# Tuning a minibinder against CysQ

The surface we want to cover is a stretch of beta sheet, together with the helices and loops around it. It belongs to CysQ, a 3'(2'),5'-bisphosphate nucleotidase from Pseudomonadota, and our sequence may be only part of that enzyme.

Here is the target: MPARDLALLTEAAREAGRIALRYWRKDPQVWDKGGEHGPVTEADLAVNDMLKAKLLDARPEYGWLSEETPDNADRLAVDTVFIVDPIDGTRAFVAGEETWAHSLAVQRS

And here is the starting minibinder, 67 residues long: RVPGEMILEMLDRSSAESGIPLSVAKVVKGQARDRRAFLPIAPDEYRARIRALTLDLSDPNGVLYED

Predicted structure:
């Protein structure tokens, strides 16, 4: 992983935390995505929107795969992909528990 | 599904669909309440840590910090 991408992901994770803490234990809106999907909250979507904007603004040539973004085949045409779970442990987040984080990855050829 | 397993499933799917090797990926976790990020780790090392820790994002001894 290039040092520039590590610094970008580290800052993105810190900003994700600032956004998520605005909702944590503050009765965020929650709904069920259906099927085998777990719950999703307004915090998940807010973090996902920020991460997508920040990361793709910095690396517009990278692909995007996120738990909270509908997938498409455009990422298969590129050799570097951001892969993101905006709130890893959404069930803990909804319960007001501490066992949640932001999971960010870069996968490149 | 255990916490932390979702990003590994997404990485495995991305690797299979794109042909980009899993071995070149790195995972970074941020823990929001402490405004910290884990050091970047390879997916195989991350998988092993999840299994060994049974995980524990709340465990201060299990959290890797970067200054």
């Amino acid at each position: 992983m290039p040092a520039r991408d590590l610094a970008l992901l580290t800052e993105a994770a810190r900003e994700a935390g600032r956004i998520a803490l605005r909702y944590w234990r503050k009765d965020p809106q929650v709904w069920d995505k259906g099927g085998e999907h777990g719950p999703v909250t307004e915090a998940d979507l807010a973090v996902n929107d920020m991460l997508k904007a920040k990361l793709l603004d910095a690396r517009p040539e990278y692909g995007w795969l996120s738990e909270e973004t509908p997938d498409n085949a455009d990422r298969l045409a590129v050799d570097t992909v951001f892969i993101v779970d905006p709130i890893d442990g959404t069930r803990a987040f909804v319960a007001g528990e501490e066992t949640w984080a932001h999971s960010l990855a870069v996968q490149r050829s | 599904r255990v916490p932390g397993e979702m990003i590994l499933e997404m990485l495995d799917r991305s690797s299979a669909e794109s042909g980009i090797p899993l071995s070149v990926a790195k995972v970074v976790k941020g823990q929001a309440r402490d405004r910290r990020a884990f050091l970047p780790i390879a997916p195989d090392e991350y998988r092993a840590r999840i299994r060994a820790l049974t995980l524990d994002l709340s465990d201060p001894n299990g959290v890797l910090y970067e200054d």

Every structure and outcome here is computed, and none has been confirmed by experiment. Each variant is made from the best design so far, which we call the baseline. We begin with a baseline that cannot be placed reliably on the target.

## 1. Positions 10 and 11

First we swap methionine 10 to glutamine and leucine 11 to histidine, in the binder's first helix. Neither has known contacts. Versus the baseline, the pair is predicted to bind worse. Placement stays uncertain, though losing hydrophobic side chains may be the cost.

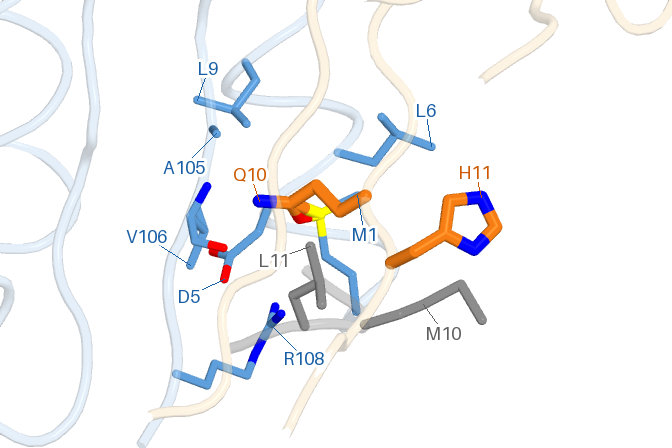
Methionine 10 to glutamine and leucine 11 to histidine, overlaid near target Leu6, Leu9 and Val106, with old side chains gray, new ones orange and target residues blue. These views use one predicted model apiece and draw its polar contacts as dashes; the text counts only contacts that most of the models share.

## 2. Positions 10, 11 and 57

This variant takes methionine 10 to glutamine, leucine 11 to valine and, in a loop, leucine 57 to methionine, all with unknown partners. What these swaps produce is weaker predicted binding. Gln10 is common to both variants so far, but neither isolates it.

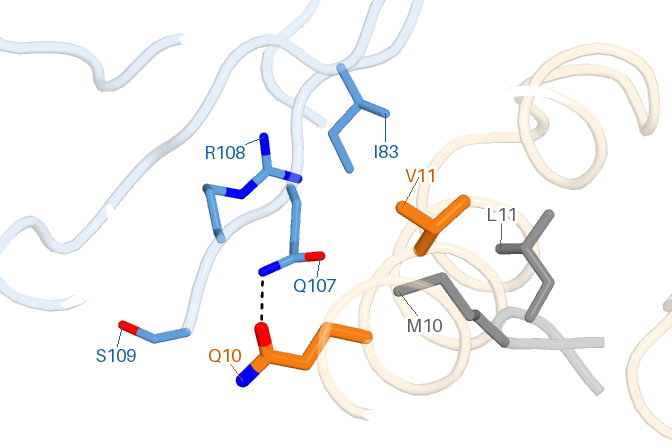
Methionine 10 to glutamine and leucine 11 to valine, overlaid near target Ile83 and Gln107.

## 3. Position 27

Now consider valine 27 to glutamate, in the binder's first strand, again without known contacts. If tested, it is expected to come out behind the baseline. Valine suits strands better than glutamate does, which may explain the loss.

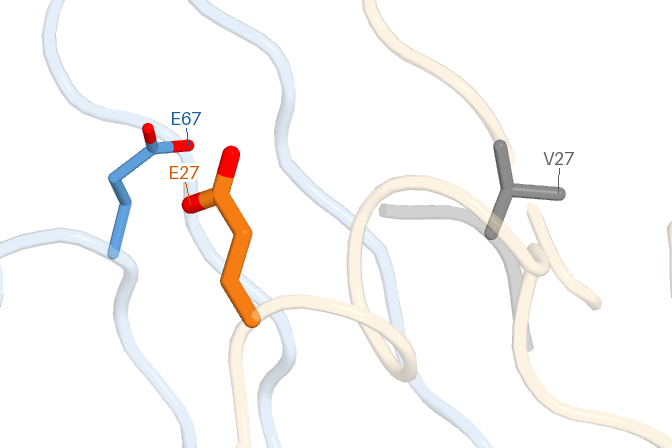
Valine 27 to glutamate, overlaid near target Glu67.

## 4. Positions 3, 10 and 32

Next come proline 3 to arginine in a loop, methionine 10 to leucine, and alanine 32 to glutamate in the second helix. Due to these swaps, the modelled interaction is undermined. Neither design docks convincingly, so contacts cannot tell us why.

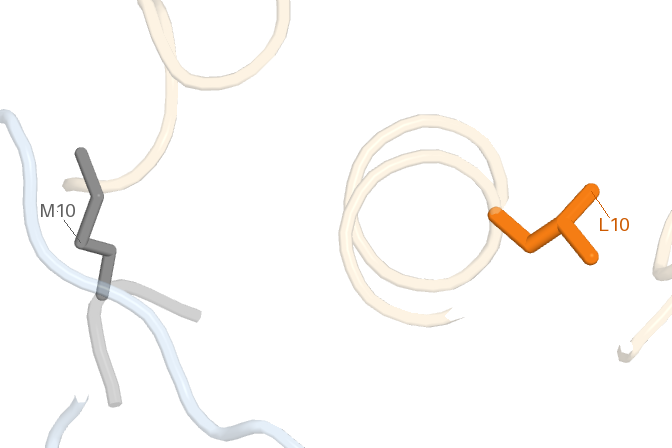
Methionine 10 to leucine, with the two binders overlaid.

## 5. Positions 10, 20 and 32

Here we swap methionine 10 to arginine, isoleucine 20 to arginine in a loop, and alanine 32 to arginine. Were the binder to take these on, the predicted result would be a loss of binding. They add considerable positive charge, but without trustworthy contacts the cause remains open.

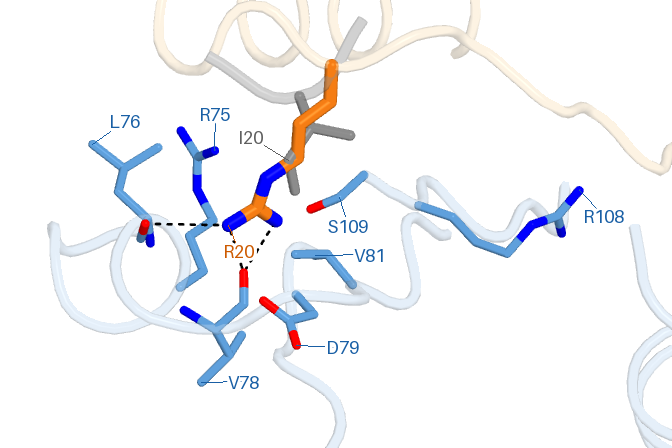
Isoleucine 20 to arginine, near target Arg75, Val78 and Val81.

## 6. Positions 14 and 32

Both helices change here, with serine 14 to leucine and alanine 32 to threonine. Versus the baseline, this variant is computed to bind worse. Contacts are unresolved before and after, and either swap could be responsible.

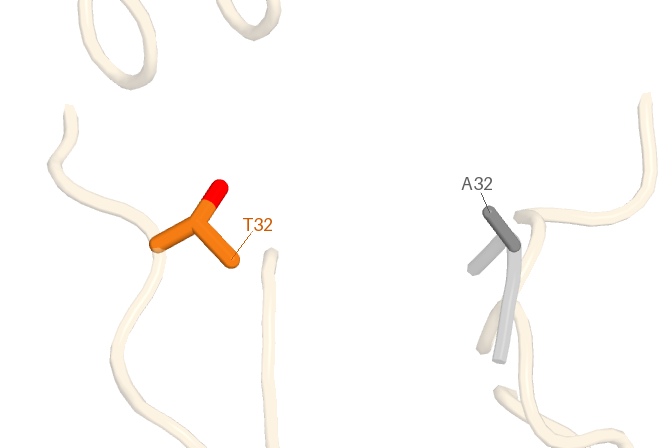
Alanine 32 to threonine, with the two binders overlaid.

## 7. Position 17

Take glutamate 17 to tyrosine, at a first-helix position with no assigned partner. What this produces is weaker predicted binding. Perhaps the negative charge is useful, though the placement is too doubtful to show how.

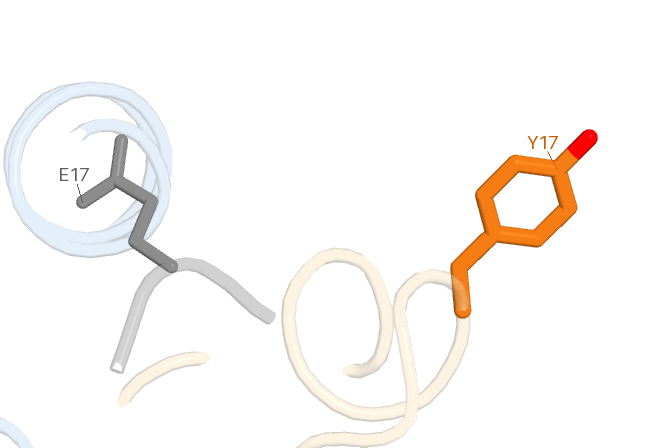
Glutamate 17 to tyrosine, with the two binders overlaid.

## 8. Positions 4 and 37

We now pair glycine 4 to histidine, in the opening loop, with alanine 37 to glutamine, in the second helix. If tested, the pair is expected to trail the baseline. We have no dependable contacts, but the loop may need glycine's flexibility.

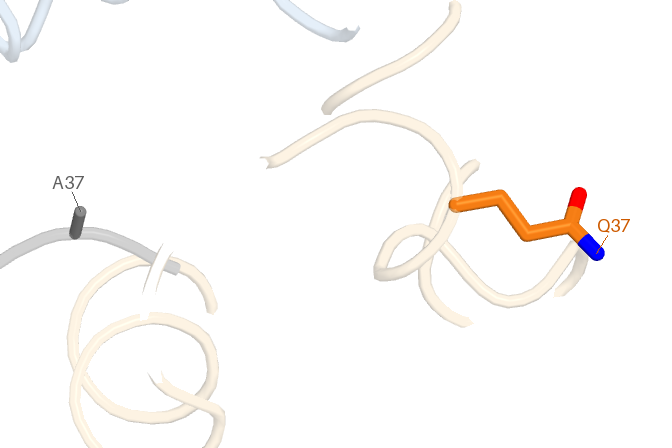
Alanine 37 to glutamine, with the two binders overlaid.

## 9. Positions 3, 13 and 20

In and around the first helix, we swap proline 3 to tyrosine, arginine 13 to methionine and isoleucine 20 to glutamine. With these changes, the predicted interaction is weakened. The uncertain placement offers no explanation, and the starting design remains our baseline.

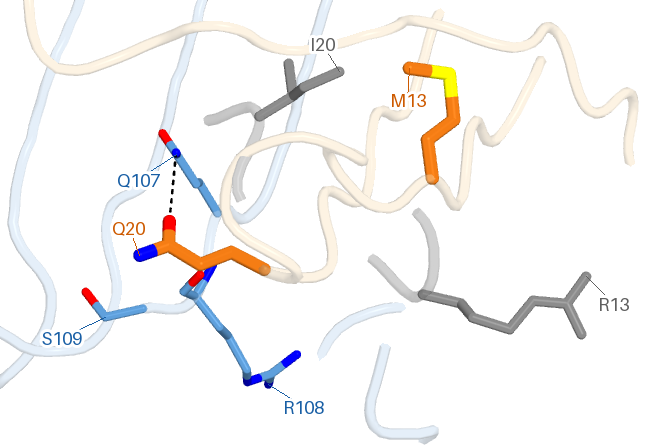
Isoleucine 20 to glutamine and arginine 13 to methionine, overlaid near target Gln107, Arg108 and Ser109.

## 10. Positions 6 and 26

This variant takes methionine 6 to arginine in the first helix and lysine 26 to valine in the first strand, neither with known partners. Were the binder to adopt both, the result would be a large improvement in predicted binding.

The binder now has a definite position. Its Arg6 forms a salt bridge with target Glu67 and a backbone hydrogen bond to target Asp88. Its Val26 rests against target Leu9 and pairs, backbone to backbone, with target Leu104. Arginine plausibly suits the acidic loops, while valine favors a strand and suits a hydrophobic neighbor. We cannot divide the credit, and both carry forward.

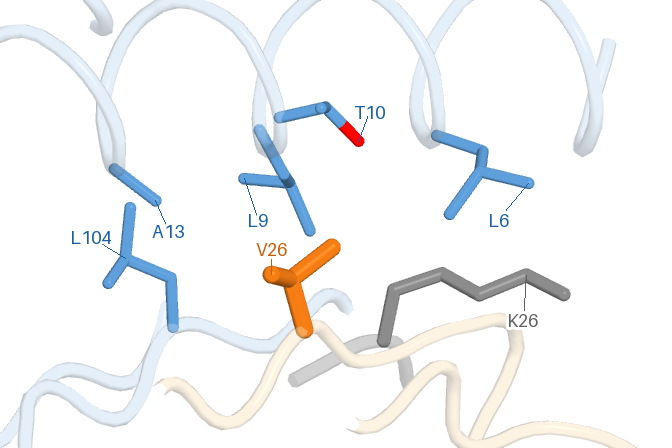
Lysine 26 to valine, overlaid near target Leu9 and Leu104.

## 11. Positions 6, 23 and 28

Next are arginine 6 to tyrosine, serine 23 to tyrosine and valine 28 to isoleucine. Binder Arg6 holds the salt bridge, while Ser23 and Val28 in the strand pair with target Val106 and His102, respectively. Versus the baseline, this variant is predicted to bind far worse.

It can no longer be placed reliably. Tyrosine cannot replace arginine's charge, and the bulkier strand residues may crowd the pairing.

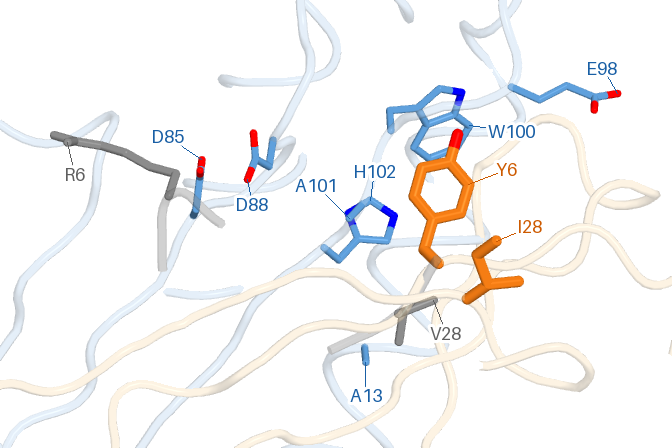
Valine 28 to isoleucine and arginine 6 to tyrosine, overlaid near target Asp88 and His102.

## 12. Positions 20, 21 and 30

Now we swap isoleucine 20 to arginine, proline 21 to arginine and glycine 30 to alanine, around the ends of the binder's first strand. Ile20 touches target Asp79, Gln107 and Arg108, while Pro21 and Gly30 make backbone hydrogen bonds with target Arg108 and Trp100, respectively. What these swaps produce is tighter predicted binding.

Binder Arg20 hydrogen bonds to the backbone of target Arg75 and Val78, and lies against Val81 and Gln107 through Ser109. Binder Arg21 and Ala30 keep their backbone bonds, and Ala30 also leans on target Trp100. Together, these gains apparently outweigh the nearby positive charge of target Arg75 and a lost contact between binder Leu11 and target Ile83. Arg20 also appeared in variant 5, so context probably matters. All three swaps join the baseline.

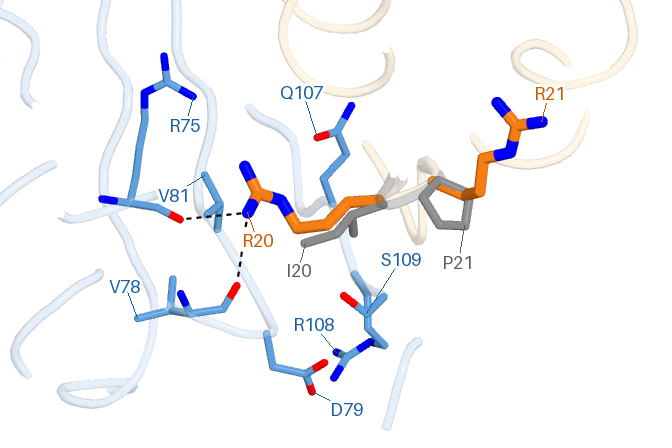
Isoleucine 20 to arginine and proline 21 to arginine, near target Arg75, Val78 and Arg108.

## 13. Position 29

Consider lysine 29 to phenylalanine, where the binder's strand only grazes target Trp100 and Ala101. If tested, it is expected to come out ahead of the baseline.

Phe29 settles against target Ala101, and its neighbors gain contacts too. Binder Val27 meets target Ser103, Ala30 meets target Glu98, and Gln31 hydrogen bonds to target Thr99, although binder Glu5 loses a backbone bond to target Asp88. A hydrophobic, strand-favoring residue probably seats this whole segment more snugly. This swap earns the credit alone, and we keep it.

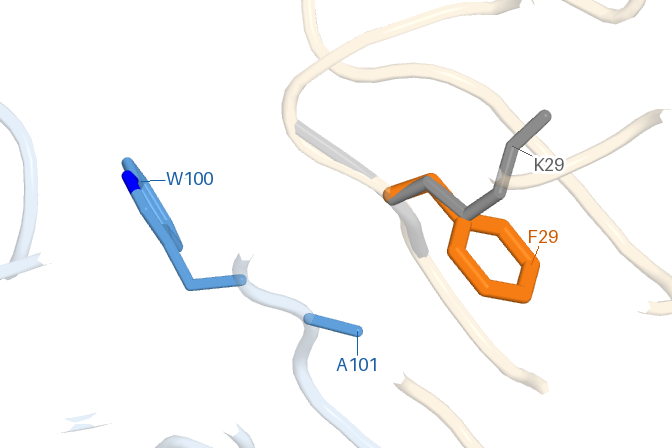
Lysine 29 to phenylalanine, near target Trp100 and Ala101.

## 14. Positions 28 and 31

Here we swap valine 28 to asparagine and glutamine 31 to histidine. Binder Val28 lies against target His102, and Gln31, in the following loop, contacts target Glu98 and Thr99. With these swaps, the modelled interaction is essentially undisturbed.

Asn28 preserves both the packing and the backbone bond. His31 still touches target Glu98 but gives up the bond to Thr99, and binder Val27 leaves target Ser103. A new salt bridge from binder Arg33 to target Glu98 may compensate. The baseline stays as it is.

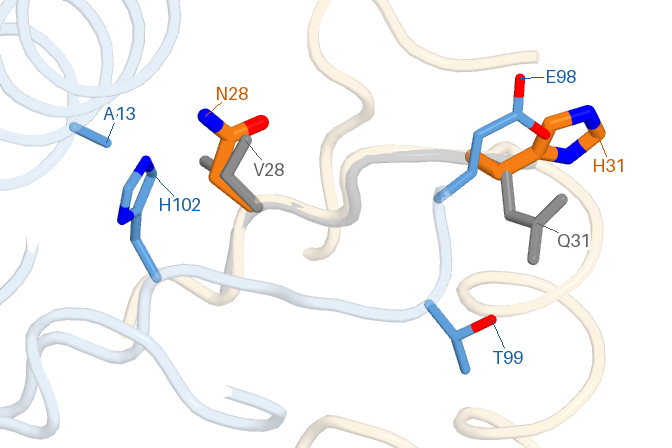
Valine 28 to asparagine and glutamine 31 to histidine, near target Glu98, Thr99 and His102.

## 15. Positions 6, 26 and 28

This variant takes arginine 6 to histidine, valine 26 to lysine and valine 28 to serine. The arginine bridges to target Glu67, and the valines pair with target Leu104 and His102. Were the binder to take these on, we would expect a large loss of binding.

His6 still reaches target Glu67, with a hydrogen bond replacing the salt bridge. Lys26 and Ser28 lose their backbone bonds and merely brush the target strand, and binder Gln31 loses its bond to target Thr99. Loosened strand pairing and a weaker charge interaction probably both contribute.

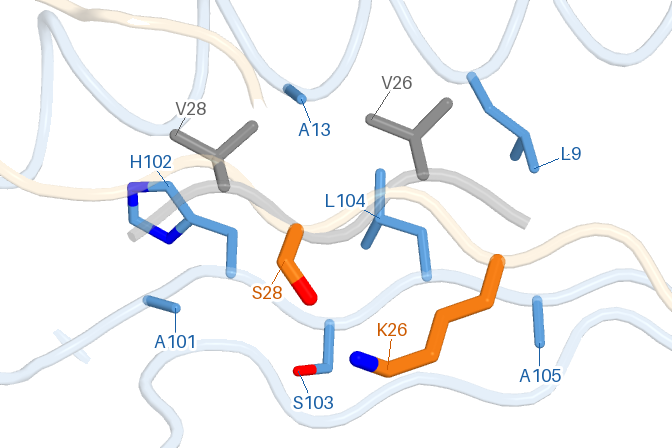
Valine 26 to lysine and valine 28 to serine, near target Leu9, His102 and Leu104.

## 16. Positions 3, 24 and 62

Next come proline 3 to asparagine, valine 24 to methionine and glycine 62 to aspartate. Binder Pro3 rests on target Thr99 and Trp100. Val24, in the strand, touches target Asp5, Leu6 and Val106, and Gly62, in a loop, skims the target helix around Gly17. Versus the baseline, the variant is predicted to bind far worse.

Met24 keeps its backbone bond and adds contacts with target Pro2 and Leu9. But Asn3 loses proline's packing, and Asp62 finds no steady partner. Binder Arg6 loses its bond to target Asp88, and Leu64 leaves target Ala13, although binder Val2 and Met10 gain contacts. Disturbed loops may be the cause, but no swap is isolated.

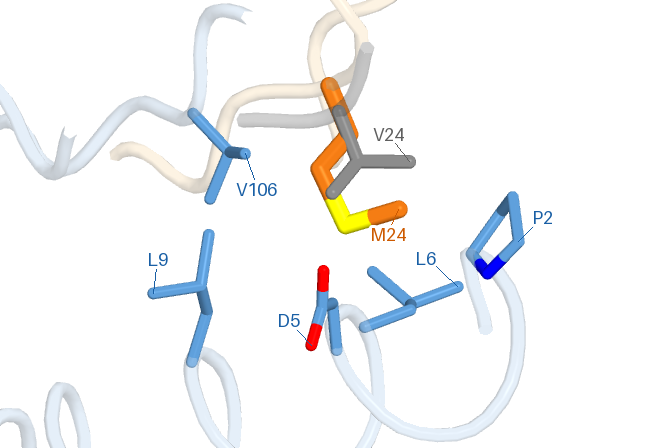
Valine 24 to methionine, near target Pro2, Leu6, Leu9 and Val106.

## 17. Positions 3 and 26

Now take proline 3 to arginine and valine 26 to leucine. The proline sits against target Thr99 and Trp100, and the valine against target Leu9. What this pair produces is about the same predicted binding.

Arg3 retains those neighbors, adding a salt bridge to target Asp88 and a hydrogen bond to the Thr99 backbone. Leu26 keeps valine's contacts and also reaches target Thr10. Meanwhile, binder Arg6, Ile7 and Val27 lose their links to target Asp88, Val84 and Ser103, respectively. Gains and losses seem to cancel, and neither swap is kept.

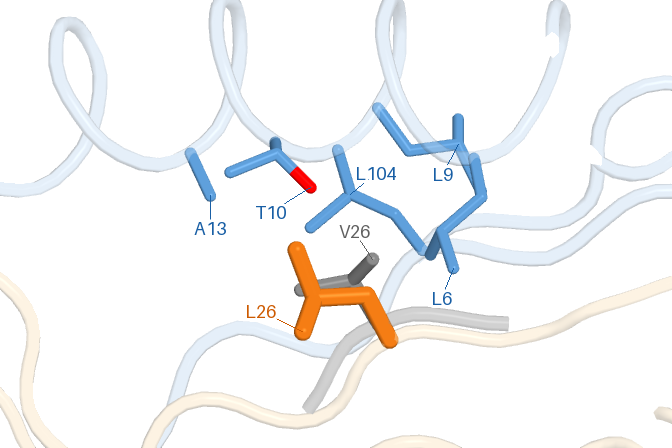
Valine 26 to leucine, near target Leu9, Thr10 and Leu104.

## What this target wants

Our best design overall is variant 13, which carries Arg6, Arg20, Arg21, Val26, Phe29 and Ala30. It has a confidently modelled interface and is predicted to bind far better than the start.

Here is its sequence: RVPGERILEMLDRSSAESGRRLSVAVVVFAQARDRRAFLPIAPDEYRARIRALTLDLSDPNGVLYED

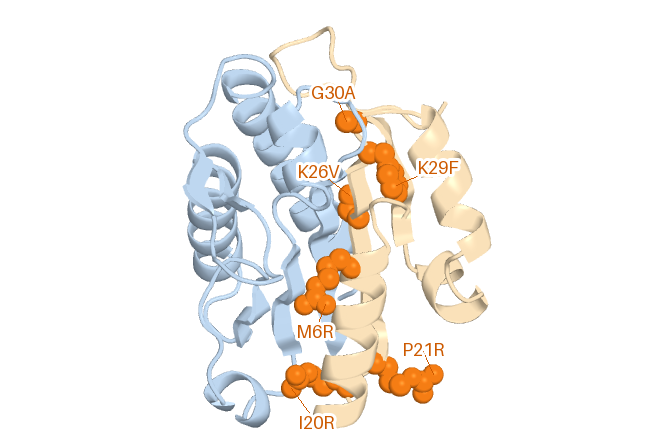
The final complex, with the target pale blue, the binder pale orange and side chains that differ from the start as orange spheres.

The predictions favor a binder whose residues 21 to 30 pair with the target backbone from Arg108 to Trp100. Along that strand, they favor a hydrophobic side chain at 26, valine or apparently leucine, facing target Leu9, and phenylalanine over lysine at 29. Position 28 accepts valine or asparagine in variants that preserve the pairing.

Around the strand, they favor arginine at 6 for target Glu67 and, with its accompanying swaps, arginine at 20 to reach the target backbone. The best design also places binder Ile7 and Met10 against target Ile83, Glu17 opposite target Arg75, and Pro3, Leu55 and Leu57 against target Trp100.

The predictions argue against lysine at 26 and against giving up the charge at 6, though both lessons come from combined swaps. They also caution against adding contacts in one place at the expense of those already made elsewhere.